Engineer: What is the target?

Analyst: The bacterial UPF0102 protein KDK51_09080, or possibly one domain of it. The site combines a long loop, a neighbouring helix, strands and the C-terminal tail.

Engineer: The target sequence is: MNALGKQAEQEACRYLKKQGYQILAQNWRHHFGEIDIIAQDAQELVFVEVKSLTNSQTFDPMDHITHKKINTLRKLAQSYTSNLVKDIDQRIDIILVYCDTLPWRIDHFKDAIE

The starting antibody Fv is: VH: QVQLQESGPGLVAPSQSLSITCTVSGFPLADYAMNWVRQPPGKGLEWLGMIATSGATYYNSALKSRLSISKDNSKSQVFLKMNSLHTDDTARYYCARITKMSLKYWGQGTTVTVSS VL: DIVLTQSPASLSASVGETVTITCRASGNVGSLLAWYQQKQGKSPQLLVYYADSLVDGVPSRFSGSGSGTQYSLKINSLQPDDFGSYYCQHMRSPPTFGGGTKLEIK

How does it sit?

Analyst: All structures and binding effects here are computed, not observed. Numbering runs sequentially along each chain; antibody residues are marked heavy or light, and the rest are the target's. The heavy chain covers R105 through D111, and the light chain meets D60, D63, the helix and E114. Both touch F59 and M62.

Engineer: Heavy Y58 rests against T58 and F59 and hydrogen-bonds to R105, while heavy M101 lies among P61, M62, F109 and A112. Does heavy Y58R/M101R improve binding, or is it a liability?

Analyst: It's a large predicted liability, and no reliable complex emerges. One arginine would bring charge into a hydrophobic patch and the other would approach the positive R105, so either could be responsible.

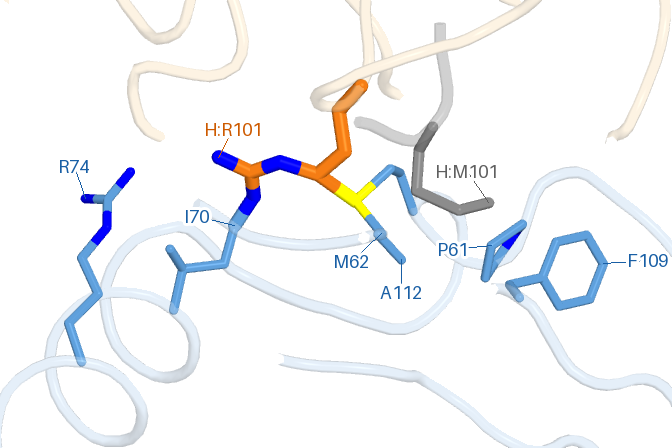
Heavy M101R near P61, M62, F109 and A112, with the old side chain gray, the new one orange and target residues blue. In every panel, a dashed line is a polar contact in that particular model; the text goes by what most predictions agree on, which may be fewer bonds.

Engineer: Heavy A56 touches R105, and light L32 touches M62. Is heavy A56G with light L32I better, worse or the same as the current lead?

Analyst: Predicted to be about the same, so the starting design stays. Isoleucine keeps the M62 contact, while glycine only grazes R105. Nearby, light Y50 shifts from M62 and I70 toward the tail, so gains and losses may cancel.

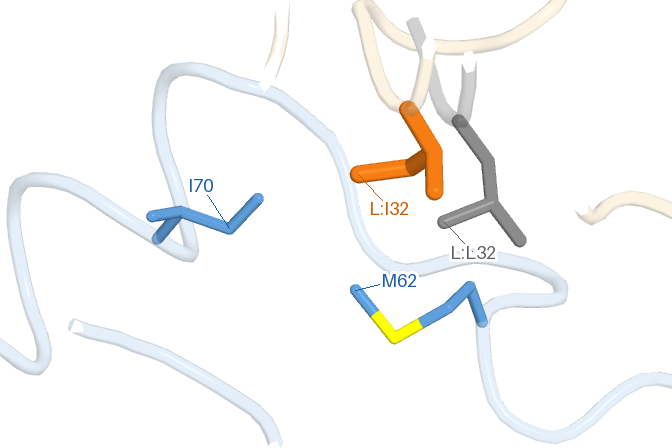
Light L32I beside M62 and I70.

Engineer: Heavy S54 hydrogen-bonds to R105 and D107. Light Y50 contacts M62, I70, A112 and I113, and bonds to the A112 backbone. Assess whether heavy S54V with light Y50R damages binding.

Analyst: It does; predicted binding suffers badly, with no dependable pose. Valine lacks serine's hydroxyl, and arginine puts charge against mostly nonpolar residues. Both are plausible causes.

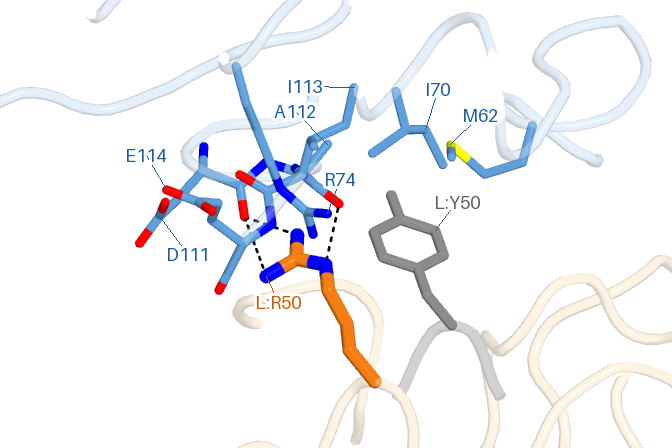
Light Y50R with M62, I70, R74 and A112.

Engineer: Heavy T53 bonds to the H108 backbone, light L32 meets M62, and light D56 sits near the like-charged E114. Claim: heavy T53V with light L32M/D56E binds about as well as the current lead. True or false?

Analyst: True, about equally in the prediction, and the lead is unchanged. Valine gives up the hydrogen bond, which suggests that bond is dispensable. Methionine still meets M62, and glutamate preserves the charge repulsion.

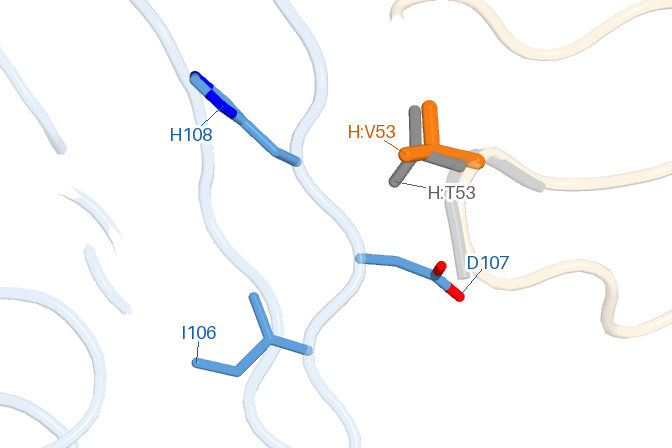
Heavy T53V next to I106, D107 and H108.

Engineer: Light R92 forms salt bridges with D60 and D63, and heavy Y58 spans T58, F59 and R105. Quick question: does heavy Y58H with light R92L bind better?

Analyst: No, it is predicted to bind far worse, and its placement is uncertain. Leucine cannot pair with the acidic loop, and histidine may be too short to replace tyrosine.

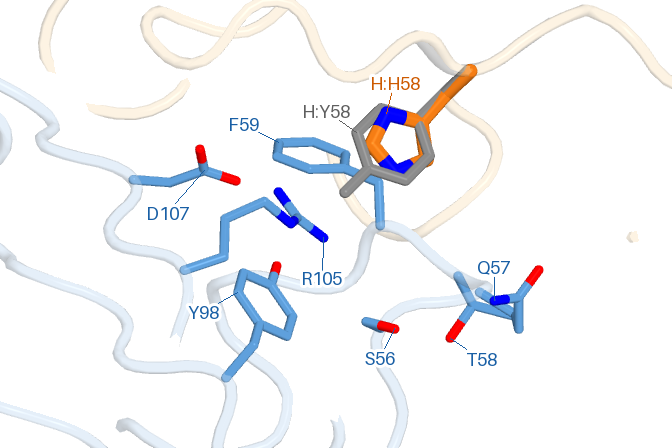
Heavy Y58H laid onto the earlier design's pose, near T58, F59 and R105.

Engineer: Light S53 hydrogen-bonds to R74, light D56 faces E114, and heavy Y58 retains its loop and R105 contacts. Does heavy Y58V with light S53F/D56Y help, or is it a liability?

Analyst: It's a predicted liability. Valine reaches only F59, and heavy S54 loses its backbone bond to D107. Phenylalanine trades the R74 bond for packing against I70 and R74, and the new tyrosine finds no lasting partner. The lost hydrogen bonds may outweigh the added packing.

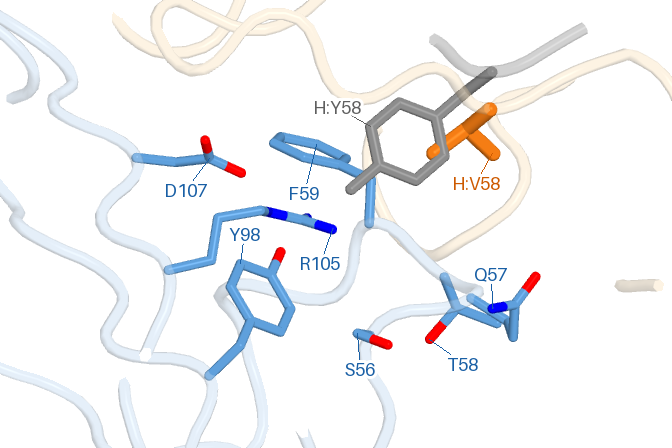
Heavy Y58V with T58, F59, R105 and D107.

Engineer: Heavy S54, A56 and Y58 all touch R105, with the serine also bonding to D107. Is heavy S54R/A56P/Y58W better, worse or the same?

Analyst: Much worse in the prediction, with no trustworthy binding arrangement. Arginine could repel R105, proline could distort CDR-H2, and tryptophan adds bulk without a hydroxyl. Their effects can't be separated.

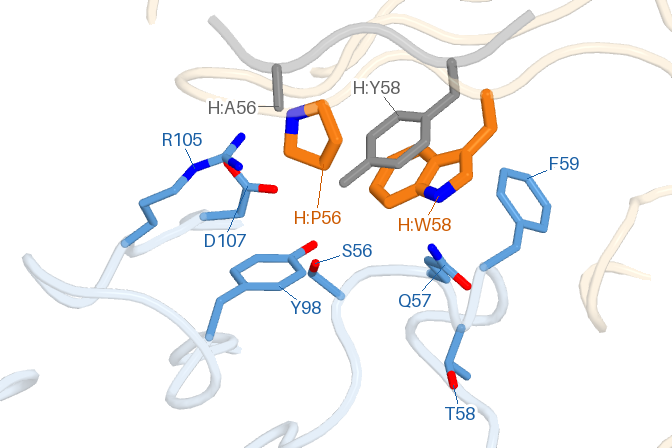
Heavy A56P/Y58W near T58, F59, R105 and D107.

Engineer: Heavy Y32 leans on K110, and heavy Y58 bridges the loop and R105. Assess whether heavy Y32N/Y58F damages binding.

Analyst: It does; modelled binding suffers. Phenylalanine keeps the T58 and F59 packing but cannot hydrogen-bond to R105, and asparagine loses steady contact with K110. Either loss could explain the decline.

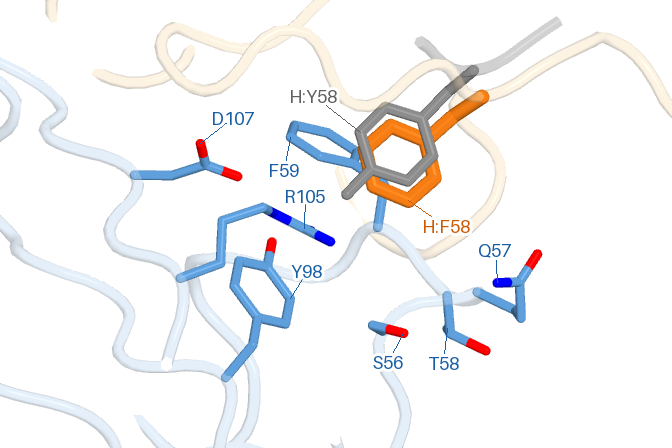
Heavy Y58F beside T58, F59 and R105.

Engineer: Heavy A52 only brushes D107, and light G30 has no consistent contact. Claim: heavy A52L with light G30R binds about as well as the current lead. True or false?

Analyst: False; it is predicted to bind far better and becomes the current lead. Leucine reaches F59, D107 and F109, apparently filling space beside two aromatic rings. Arginine forms a salt bridge with D63 and bonds to its backbone. Heavy Y58 also gains a bond to the S56 backbone. Both replacements add contacts where there were almost none, so neither earns sole credit.

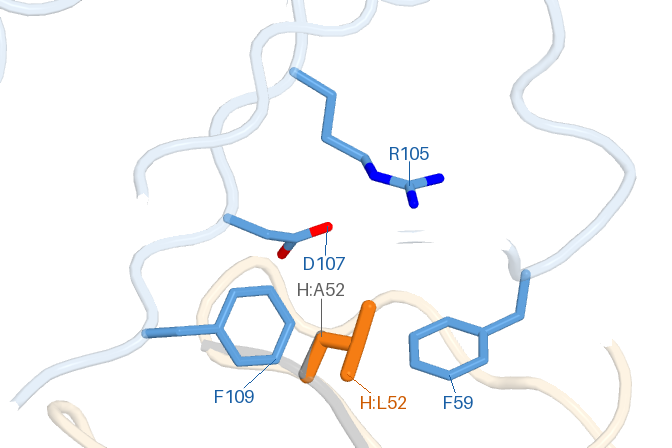
Heavy A52L among F59, D107 and F109.

Engineer: Light L32 touches M62. Light Y50 now contacts M62, I70 and I113 and bonds to the A112 backbone. Does light L32N/Y50F make it bind better?

Analyst: Yes, predicted binding goes up, and this becomes the current lead. Both new residues touch M62, and phenylalanine keeps I70 while releasing the tail. Heavy M101 gains I94 and light Y49 bonds to the E114 backbone, though light R92 loses its D63 bridge. The interface may settle more snugly, but these mixed changes don't clearly explain the gain.

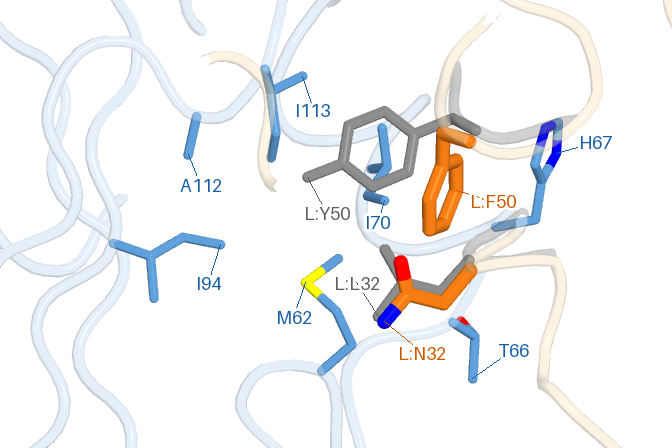
Light L32N/Y50F with M62, I70, A112 and I113.

Engineer: Heavy D31 pairs with K110, heavy T53 bonds to the H108 backbone, and light Y49 holds E114. Does heavy D31L/T53M with light Y49H improve binding, or is it a liability?

Analyst: It's a large predicted liability. Leucine touches K110 without the salt bridge, while histidine still bonds to E114. Methionine spreads across Y15 and I106 through H108, but heavy L52 loses F109 and heavy M101 loses I94. The missing charge pair or disturbed central packing may outweigh the new surface contacts.

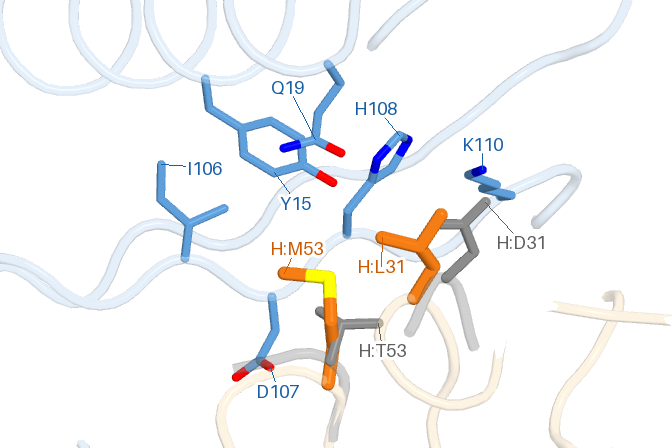
Heavy D31L/T53M near Y15, D107, H108 and K110.

Engineer: Heavy T99 touches D111, light S53 bonds to R74, and light P95 skims F59. Is heavy T99L with light S53E/P95N better, worse or the same?

Analyst: Worse, by prediction. Glutamate gains a salt bridge with R74, and the other two keep similar contacts. However, heavy I98 loses F109, heavy M101 loses I94, and light Y49 loses its E114 backbone bond. A new charge pair apparently doesn't compensate for that loosening.

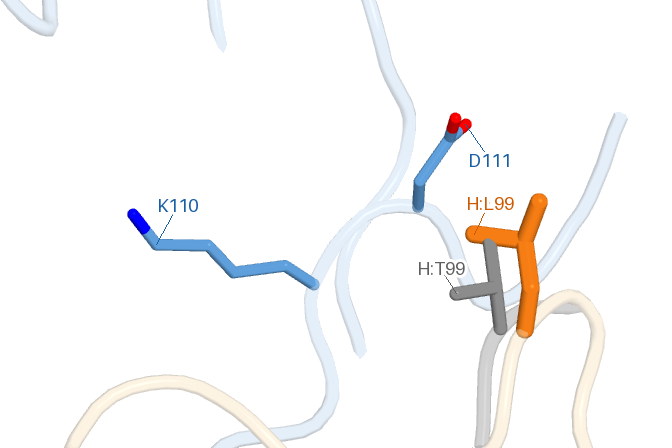
Heavy T99L beside K110 and D111.

Engineer: Heavy K100 forms salt bridges with D111 and E114, plus a backbone-to-backbone bond with D111. Light D52 bonds to H67, and light D56 remains near E114. Assess whether heavy K100A with light D52E/D56N damages binding.

Analyst: It doesn't; predicted binding improves, making this the current lead. Alanine keeps the backbone bond, and heavy K104 takes over pairing with E114. Glutamate still holds H67, while asparagine removes a negative charge near E114. That relief and the substitute bridge may together offset the lost lysine.

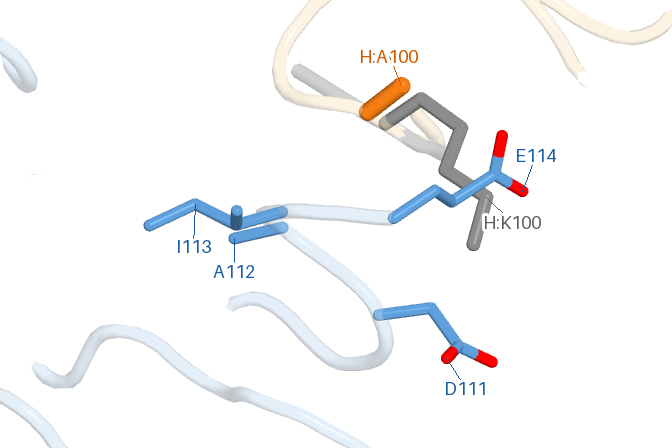
Heavy K100A with D111, A112, I113 and E114.

Engineer: Heavy S54 touches R105 and bonds to D107, and heavy I98 rests on F109. Claim: heavy S54F/I98D and the current lead bind about equally. True or false?

Analyst: False; it is predicted to bind far worse. Phenylalanine contacts Y98, R105 and I106 but gives up the D107 bonds, and heavy L52 loses F109. Aspartate stays against F109, probably a poor setting for a charge. Either replacement could be costly.

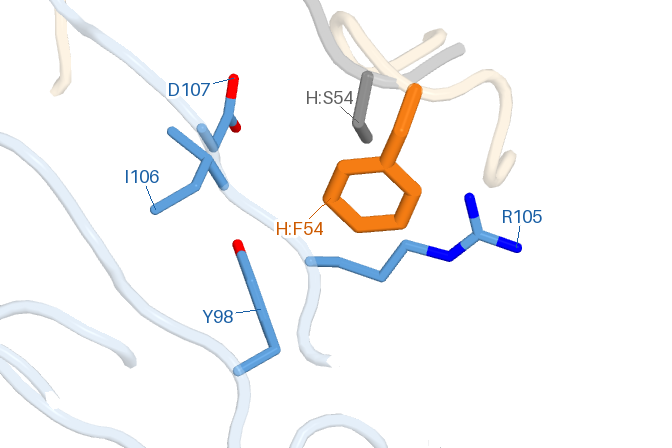
Heavy S54F near Y98, R105, I106 and D107.

Engineer: Heavy Y32 contacts K110, and light F50 lies against M62, T66, H67 and I70. Does heavy Y32D with light F50Y bind better?

Analyst: No, it is expected to bind worse. Despite its opposite charge, aspartate hardly reaches K110. Tyrosine bonds to the I65 backbone but loses T66, and heavy M101 loses I94. This fits a preference for a ring at heavy 32 or no hydroxyl at light 50, without isolating either.

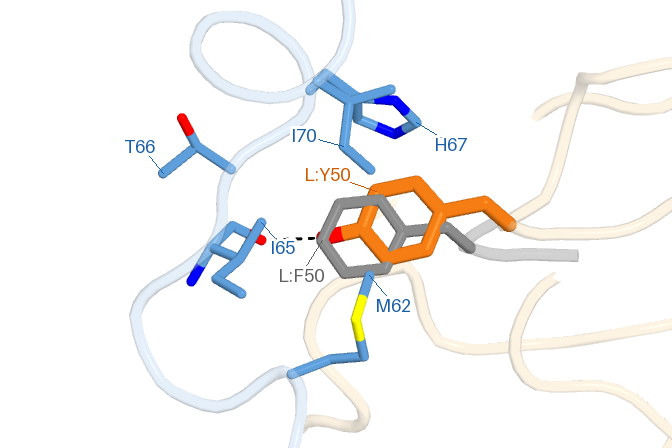
Light F50Y with M62, I65, T66, H67 and I70.

Engineer: Heavy I98 touches F109, and heavy A100 bonds through its backbone to D111. Does heavy I98G/A100P improve binding, or is it a liability?

Analyst: Neither; it's predicted to be neutral, so the lead stays. Glycine nearly leaves F109, and proline loses the D111 bond but settles against F59, P61, M62 and F109. Heavy M101 gives up P61, I94 and F109, so proline appears to take over part of its job.

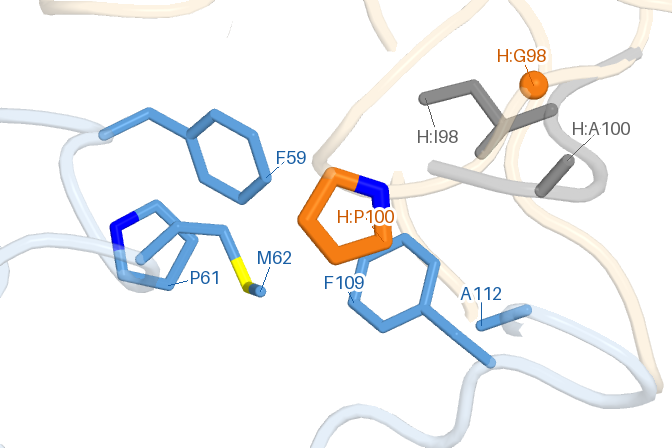
Heavy I98G/A100P near F59, P61, M62 and F109, with the old binder laid onto the new pose.

Engineer: Which design is best overall?

Analyst: The one carrying heavy A52L/K100A and light G30R/L32N/Y50F/D52E/D56N. It is predicted to bind far better than the start, with a confidently modelled interface.

Its sequence is: VH: QVQLQESGPGLVAPSQSLSITCTVSGFPLADYAMNWVRQPPGKGLEWLGMILTSGATYYNSALKSRLSISKDNSKSQVFLKMNSLHTDDTARYYCARITAMSLKYWGQGTTVTVSS VL: DIVLTQSPASLSASVGETVTITCRASGNVRSNLAWYQQKQGKSPQLLVYFAESLVNGVPSRFSGSGSGTQYSLKINSLQPDDFGSYYCQHMRSPPTFGGGTKLEIK

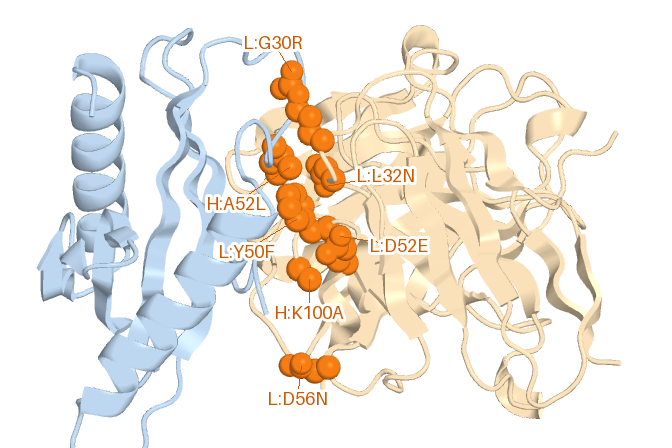
The whole final complex, with the target pale blue, the binder pale orange and side chains that differ from the start as orange spheres.

Engineer: What does this target want from a binder?

Analyst: The predictions favor nonpolar cover over F59, P61, M62 and F109, supplied by heavy L52, I98 and M101, although the CDR-H3 packing can be redistributed. Light F50 extends that cover to I70.

Around this centre, they favor positive light R30 and R92 at D63 and D60, heavy K104 at E114, and a neutral residue at light 56. Heavy D31 and Y32 give K110 an acid and a ring. Small, polar heavy S54 suits D107, and heavy Y58 offers a ring for F59 and a hydroxyl for R105. Every design replacing heavy Y32, S54 or Y58 fares worse in prediction, though always alongside other replacements.

The predictions argue against charge in the hydrophobic centre, bulk at heavy 54, and new peripheral contacts that come at the expense of central packing.